Reading side-chain swaps in an antibody against a carrier domain

The target is a carrier domain-containing protein from Actinomycetes, possibly just one domain of it. Its site is largely helical, with a nonpolar patch, several acidic side chains and an arginine all within reach of the binder, an antibody Fv.

Target sequence: MSETDNRMASETLLAWVVDECKQLGLRVTGGDDDFFEAGGTSLTAVKLIERAEREFGDDSLPADELFTDSRITDIVASIQRNTKPADAVTD

Starting design: VH: QVQLVQSGAEVKKPGSSVKVSCKASGYTLTSYRDSWVRQAPGQGLEYLGYIASNDGYTNYNDKFKGRVTITADKSTSTAYMELSSLRSEDTAVYYCARRLQRASGEFDYVWGQGTMVTVSS VL: DVVMTQSPLSLPVTLGQPASISCRSSQSLLLFLRLGTLYWFQQRPGQSPRRLIYKVSNRYSGVPDRFSGSGSGTDFTLKISRVEAEDVGVYYCMQDLLAPHTFGQGTKLEIK

The two are predicted to dock like this:
């Protein structure tokens, strides 16, 4: 992937996460906001995880990562690293 | 099947470091986590940390307080765990365990054969 | 840290009889059970651990159907419906929902 493609994907994903957090009632405006400081709870975290899995696939936002690194940019990075390529491991 | 092969047994003196490797065979094209777990003689399993393959994200058990460093070489499908400032209490079998998601959606956990590290004067 | 507590720690069983191993978490996993984060591993004598159960109740491919997992919240159970000689070993539960990932103490299953 080129550097430009990664940056565009990150910007699109950031907007998605911010919008989903706003839909969950959080006071999130940008990447430096913290999910829990913005009003997130364990319940809204589970809802965000479920929405991410619906959009990006199973395990795309692991709970252990969200509860450990909860800035919006960290959540974006977590989704990026956990979103699987179209091809899977063959045995 | 994905198989994990670890480097051989090591005997170390207190205060030194050890670096254990874990190489996967059976190609993987998906993201994965390589976890490191140890087992002292006659005891249970203890988590050290993991590394995520895609971006090198690491998570460490705070118990080890900066003594553990986990790295990966994605091009060779090899993970490394380095434990520094060794003590006799670090004598254990060190396992790598790879978590990956298969095409079926199943989370697979594959374990290496273990690497015995003995710390003695 | 989430503490995983297994009971019993030692489990002698007669061949062909059922076995049941309990695993209790120090925090409720209820909100996260739909995400599938409770595992069981088997360690036969002299071997590395091997996978048995993921997401509380799902058997990995190749695991005999005499193994089953159940539970929710803080209480989880691994059952073996009819113990065979090859089942001797130590069984561990593990959670990877919250960091650090933690294991139960292990339950040593022996044939009496």
């Amino acid at each position: 992937m080129s550097e430009t493609d990664n940056r565009m994907a990150s910007e699109t994903l950031l907007a998605w996460v911010v919008d989903e957090c706003k839909q969950l009632g959080l006071r999130v405006t940008g990447g430096d906001d913290d999910f829990f400081e913005a009003g997130g709870t364990s319940l809204t975290a589970v809802k965000l995880i479920e929405r991410a899995e619906r959009e990006f696939g199973d395990d795309s936002l692991p709970a252990d990562e969200l509860f450990t690194d909860s800035r919006i940019t960290d959540i974006v990075a977590s989704i990026q690293r956990n979103t699987k390529p179209a091809d899977a491991v063959t045995d | 099947q994905v198989q994990l092969v670890q480097s051989g047994a090591e005997v170390k003196k207190p205060g030194s470091s050890v670096k254990v490797s874990c190489k996967a065979s059976g190609y993987t094209l998906t993201s994965y986590r390589d976890s490191w777990v140890r087992q002292a003689p006659g005891q249970g399993l203890e988590y050290l940390g993991y590394i995520a393959s895609n971006d090198g994200y690491t998570n460490y058990n705070d118990k080890f307080k900066g003594r553990v460093t986990i790295t990966a070489d994605k091009s060779t499908s090899t993970a490394y765990m380095e434990l520094s400032s060794l003590r006799s209490e670090d004598t254990a079998v060190y396992y790598c365990a790879r978590r990956l998601q298969r095409a079926s959606g199943e989370f697979d956990y594959v374990w290496g054969q273990g690497t015995m590290v003995t710390v003695s004067s | 840290d989430v503490v995983m507590t297994q009971s019993p720690l030692s489990l002698p069983v007669t061949l062909g009889q059922p076995a049941s191993i309990s695993c209790r978490s120090s925090q409720s996993l209820l909100l996260f059970l739909r995400l599938g984060t409770l595992y069981w591993f088997q360690q036969r004598p002299g071997q590395s651990p091997r996978r048995l159960i993921y997401k509380v109740s799902n058997r990995y491919s190749g695991v005999p159907d005499r193994f089953s997992g159940s539970g929710s919240g803080t209480d989880f159970t691994l059952k073996i419906s009819r113990v065979e000689a090859e089942d001797v070993g130590v069984y561990y539960c593990m959670q990877d929902l919250l960091a650090p990932h933690t294991f139960g103490q292990g339950t040593k299953l022996e044939i009496k």

The structures here are modeled, so read every effect on binding as a prediction rather than a measurement. Residues are numbered sequentially along each chain, not by an antibody scheme.

At the start, the heavy chain makes mostly polar contacts, including those to target Asp64, Glu65, Asp69 and Arg81, while the light chain covers target Val46, Ile49, Ala63 and Phe67. Each step is made from, and compared with, the best variant so far, called the working design.

Q: What does heavy-chain p.Thr30Asn do in CDR-H1?

A: Predicted binding is about the same. The threonine only grazes target Pro85 and Asp87, whereas the asparagine rests against Asp87 and hydrogen-bonds to it. A bond to a loop may simply replace one to water. The starting design remains the working design.

Q: How does heavy-chain p.Asp55Leu + light-chain p.Leu35Lys fare?

A: It is predicted to bind worse and is dropped. In CDR-H2, leucine still touches target Arg81 but cannot keep the aspartate's salt bridge. In CDR-L1, lysine trades nonpolar contact with target Ile49 for salt bridges to Glu53 and Asp58, and light-chain Leu97 leaves target Ala63. The new charge pairs apparently do not repay the losses, though neither swap is tested alone.

Q: What follows from heavy-chain p.Phe107Pro in CDR-H3?

A: The calculation favors it, and Pro107 joins the working design. The phenylalanine lies against target Asp59, which proline scarcely reaches, and heavy-chain Arg99 loses its salt bridge to that aspartate. These losses do not explain the gain. Proline restricts the backbone and may help set the loop's shape.

Q: What about heavy-chain p.Gly105Tyr + light-chain p.His101Lys?

A: The pair is predicted to weaken binding greatly and is set aside. In CDR-L3, histidine hydrogen-bonds to target Asp64, while lysine hardly meets it despite the opposite charge. In CDR-H3, glycine brushes target Asp58 and tyrosine finds no steady partner. Heavy-chain Gln101 loses target Lys84, although heavy-chain Arg99 regains target Asp59. The lost hydrogen bond, the added bulk, or both could be responsible.

Q: Where does heavy-chain p.Thr28His + p.Gln101Glu lead?

A: It is disfavored by the calculation, so the working design stands. Threonine and histidine both contact target Thr90 from CDR-H1. In CDR-H3, glutamate keeps the glutamine's contact with target Lys84 but brings a negative charge close to Asp59, making repulsion a plausible cause. Light-chain Arg34 also loses its salt bridge to target Glu50.

Q: What happens with light-chain p.Leu98Gln + p.Ala99Val in CDR-L3?

A: Together they are predicted to stabilize the complex, and both are carried forward. Glutamine gives up the leucine's contact with target Phe67 and only skims Asp64. Valine sits against Asp64, which the smaller alanine hardly reaches. Elsewhere, heavy-chain Asn59 meets and hydrogen-bonds to target Thr68, light-chain Leu97 gains target Phe67, and heavy-chain Gln101 loses target Lys84.

Q: What if light-chain p.Gln98Leu reverses one of those swaps?

A: Predicted binding hardly changes, so Gln98 stays. Leucine returns to target Phe67, while heavy-chain Asn59 lets go of target Thr68, seemingly an even trade. Since either residue serves here, light-chain Val99 is the likely source of the previous gain.

Q: How does heavy-chain p.Tyr57Asn play out in CDR-H2?

A: This swap is predicted to weaken binding and is not kept. Tyrosine spans target Glu65, Asp69 and Arg81 and hydrogen-bonds to Asp69. Asparagine retains only Arg81, and heavy-chain Tyr50 loses its hydrogen bond to target Glu65. A short polar group seems unable to replace the ring's reach.

Q: What comes of light-chain p.Phe32Ile + p.Gln98Leu?

A: The variant is predicted to bind better and becomes the working design. In CDR-L1, phenylalanine touches target Ser42, Val46 and Phe67, while isoleucine has no lasting contact. However, light-chain Arg34 and Leu35 now settle against target Val46, and light-chain Leu98 regains target Phe67. Heavy-chain Asn59 loses target Thr68, and light-chain Leu31 loses target Leu43. Because p.Gln98Leu alone is neutral, Ile32 probably supplies the gain, perhaps by making room for its neighbors.

Q: What is the effect of heavy-chain p.Ala52Arg + light-chain p.Leu31Phe?

A: The calculation strongly disfavors the pair, which is discarded. Beforehand, the CDR-H2 alanine lies at the edge of target Arg81 and the CDR-L1 leucine rests on target Ser42. Afterward, the complex cannot be modeled reliably, so new contacts are unknown. Crowding, or repulsion between the arginines, is only a guess.

Q: How does light-chain p.Leu97Lys do in CDR-L3?

A: It is predicted to bind far worse, and leucine stays. The backbone hydrogen bond to target Asp64 survives, but the side chain contacts Ala63 in place of Phe67. Heavy-chain Arg99 regains its salt bridge to target Asp59. Putting a charge on this nonpolar patch is probably costly.

Q: And heavy-chain p.Tyr27Asn in CDR-H1?

A: The calculation shows no clear preference, leaving the working design unchanged. Neither side chain holds a steady contact with the target, which likely explains the tolerance.

Q: What does heavy-chain p.Tyr27Arg + p.Tyr57Ile bring?

A: It is predicted to destabilize the complex severely and is rejected. Arginine merely brushes target Thr90, where tyrosine has no partner. Isoleucine, like asparagine before it, keeps target Arg81 but loses Glu65 and Asp69, and the hydrogen bond from heavy-chain Tyr50 goes again. This points toward position 57, although the arginine may add to the cost.

Q: What results from light-chain p.Asp96Arg + p.Leu97Glu in CDR-L3?

A: Binding is predicted to weaken sharply, so neither swap is kept. The aspartate only skirts target Asp64, whereas arginine forms a salt bridge to Asp59, as does heavy-chain Arg99. Glutamate retains the leucine's backbone bond to target Asp64 and its contact with Phe67. Yet the binder shifts, pulling light-chain Leu31 off target Ser42 and light-chain Arg34 off target Val46. That shift, or a carboxylate against an aromatic ring, may outweigh the salt bridges.

Q: How does light-chain p.Asp96Asn + p.Leu97Thr compare?

A: The pair is predicted to bind worse, and the working design holds. Asparagine, like aspartate, scarcely meets target Asp64. Threonine keeps the backbone bond but loses target Phe67, while light-chain Leu31 moves from target Ser42 to Phe67. Threonine may be too small and polar, though its effect is not isolated.

The best design overall is the start with heavy-chain p.Phe107Pro + light-chain p.Phe32Ile + light-chain p.Ala99Val. It is predicted to bind far better than the start, with a confidently modeled interface.

Final design: VH: QVQLVQSGAEVKKPGSSVKVSCKASGYTLTSYRDSWVRQAPGQGLEYLGYIASNDGYTNYNDKFKGRVTITADKSTSTAYMELSSLRSEDTAVYYCARRLQRASGEPDYVWGQGTMVTVSS VL: DVVMTQSPLSLPVTLGQPASISCRSSQSLLLILRLGTLYWFQQRPGQSPRRLIYKVSNRYSGVPDRFSGSGSGTDFTLKISRVEAEDVGVYYCMQDLLVPHTFGQGTKLEIK

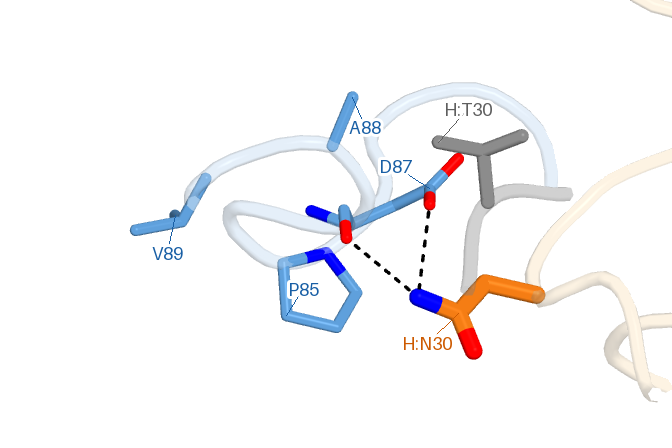
Heavy-chain p.Thr30Asn is shown near target Pro85 and Asp87, with the old side chain gray, the new one orange and target residues blue. These views use one predicted model apiece and draw its polar contacts as dashes; some don't hold up in repeat predictions, and the text doesn't count them.



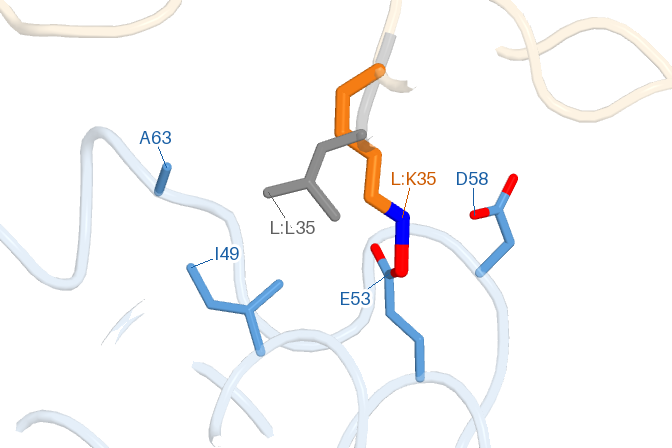
Light-chain p.Leu35Lys is shown with target Ile49, Glu53, Asp58 and Ala63.



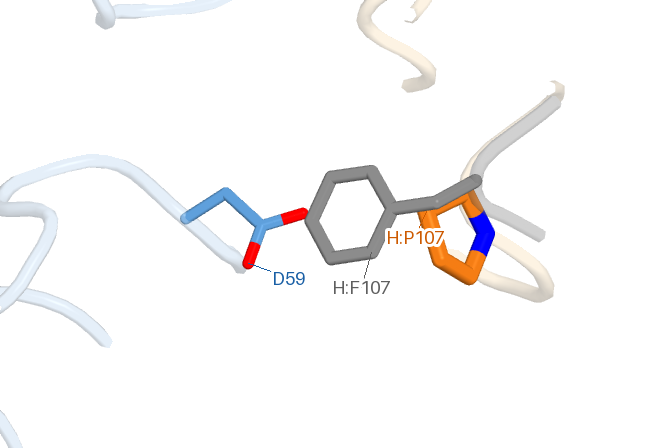
Heavy-chain p.Phe107Pro is shown beside target Asp59.



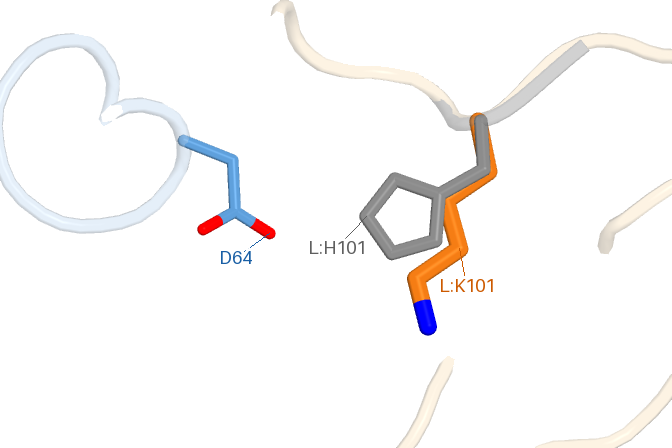
Light-chain p.His101Lys is shown beside target Asp64.



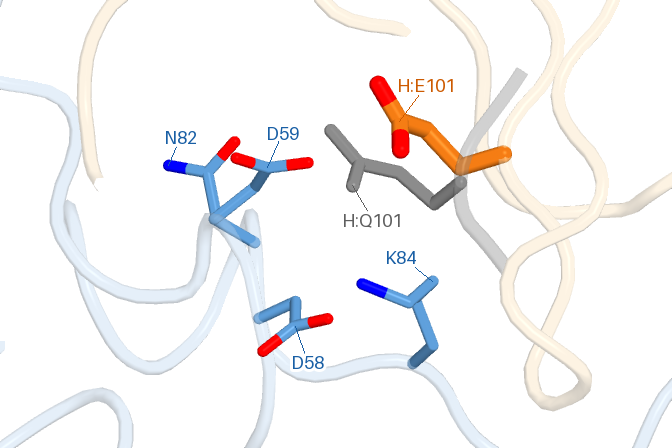
Heavy-chain p.Gln101Glu appears with target Asp58, Asp59, Asn82 and Lys84.



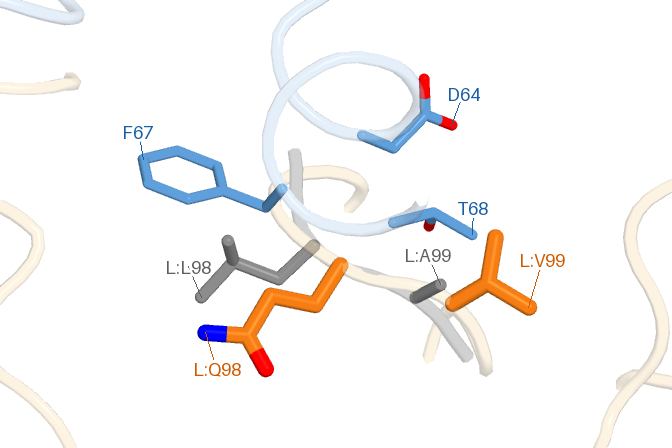
Light-chain p.Leu98Gln + p.Ala99Val appears with target Asp64, Phe67 and Thr68.



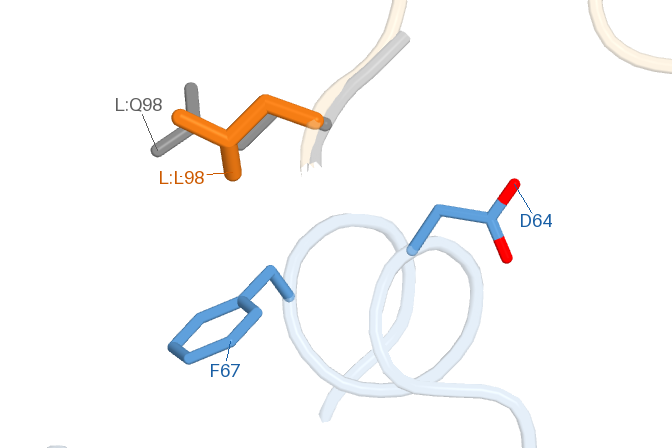
Light-chain p.Gln98Leu is shown with target Asp64 and Phe67.



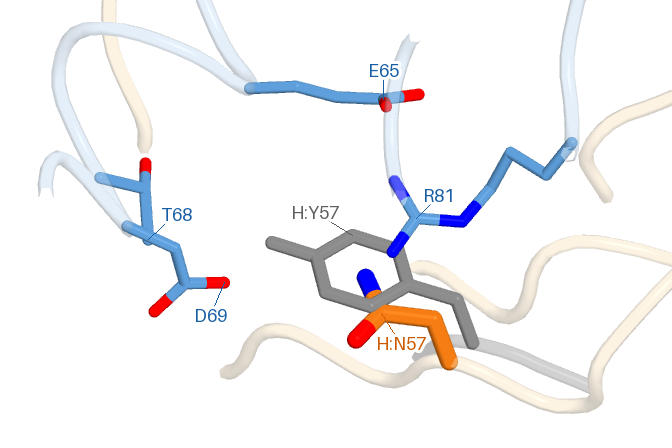
Heavy-chain p.Tyr57Asn is shown with target Glu65, Thr68, Asp69 and Arg81.



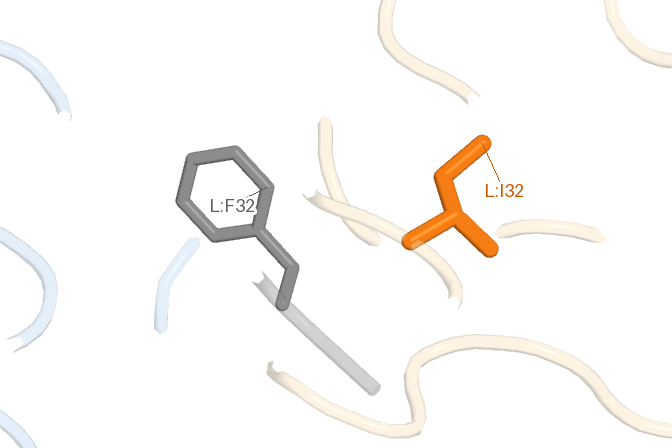
Light-chain p.Phe32Ile is shown with the old binder overlaid on the new pose and no target residue close enough to draw.



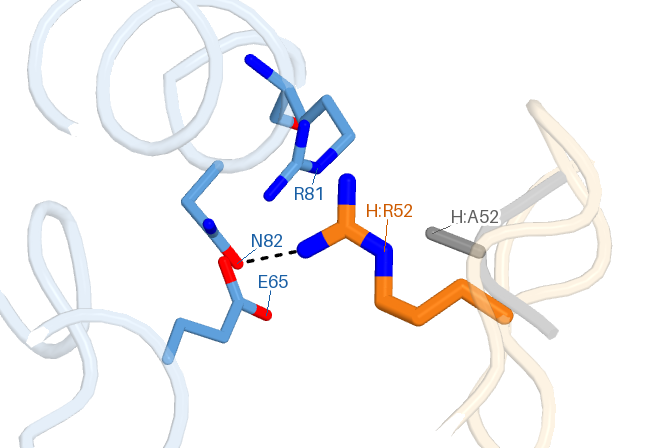
Heavy-chain p.Ala52Arg appears with target Glu65, Arg81 and Asn82.



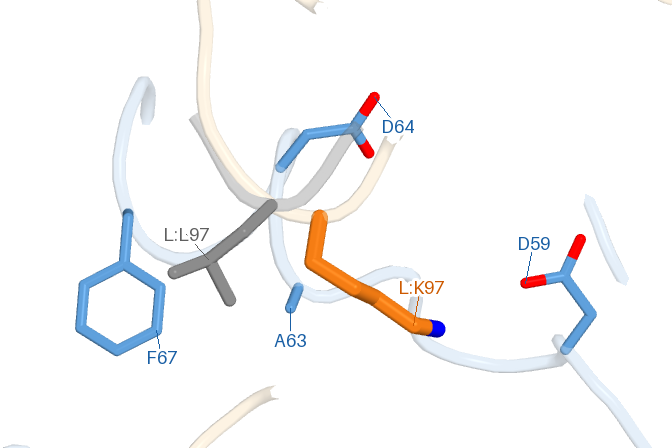
Light-chain p.Leu97Lys appears with target Asp59, Ala63, Asp64 and Phe67.



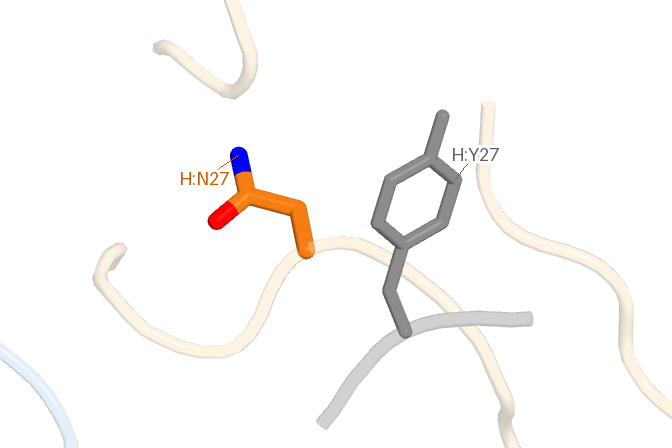
Heavy-chain p.Tyr27Asn is shown with the old binder overlaid on the new pose and no target residue close enough to draw.



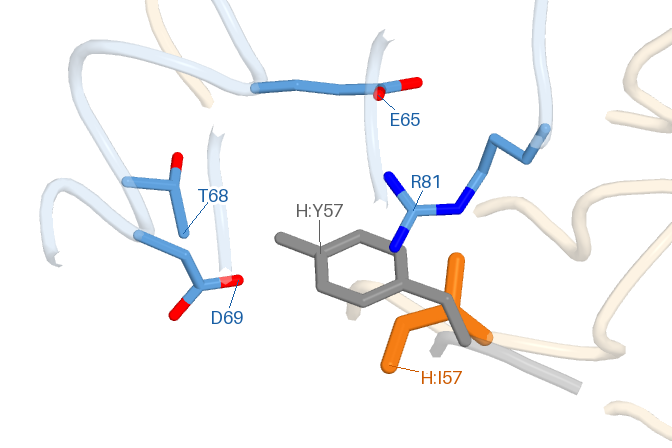
Heavy-chain p.Tyr57Ile is shown with target Glu65, Thr68, Asp69 and Arg81.



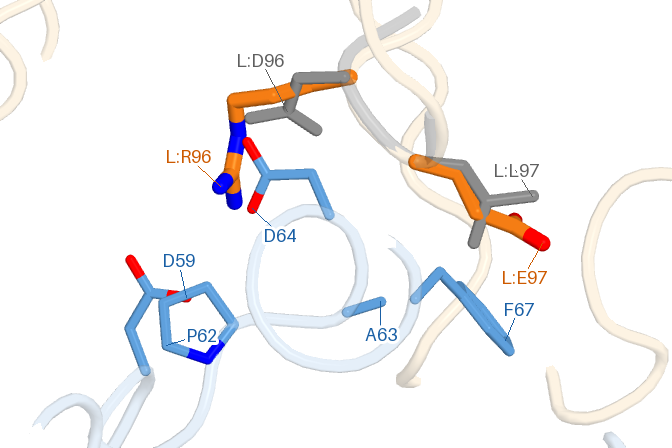
Light-chain p.Asp96Arg + p.Leu97Glu appears with target Asp59, Asp64 and Phe67.



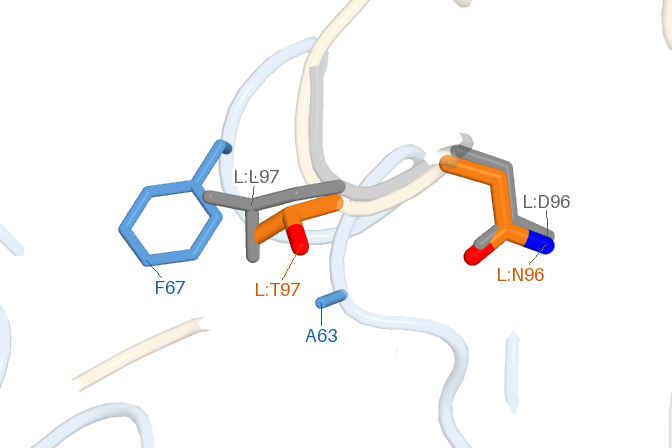
Light-chain p.Asp96Asn + p.Leu97Thr appears with target Ala63 and Phe67.



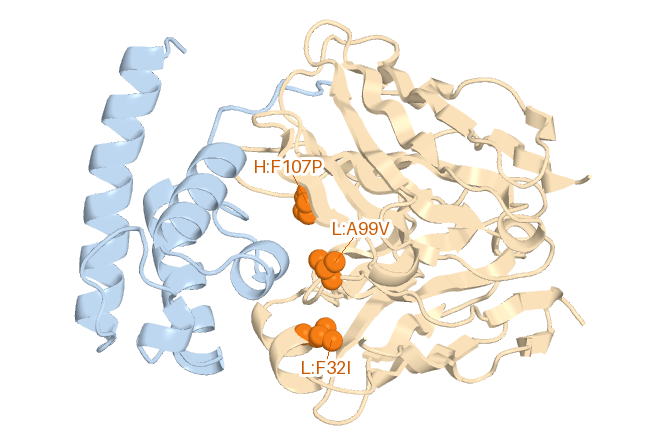
The final complex has the target pale blue, the binder pale orange and side chains that differ from the start as orange spheres.

On the charged part of this target, the predictions favor well-placed polar partners: heavy-chain Arg33 for target Asp64 and Glu65, heavy-chain Asp55 for target Arg81, heavy-chain Tyr50 and Tyr57 across target Glu65 and Asp69, and light-chain His101 for target Asp64. On the nonpolar part, they favor light-chain Leu35 over target Val46 and Ile49, and light-chain Leu97 against target Phe67. They also prefer light-chain Val99 and Ile32 and heavy-chain Pro107, the last two with little direct contact. Light-chain position 98 accepts leucine or glutamine.

The predictions argue against shortening heavy-chain Tyr57 or charging light-chain position 97 and, less certainly, against an acid near target Asp59 or extra bulk at heavy-chain Ala52 and light-chain Leu31. An added salt bridge is not enough by itself, since several of the most disfavored variants gain one.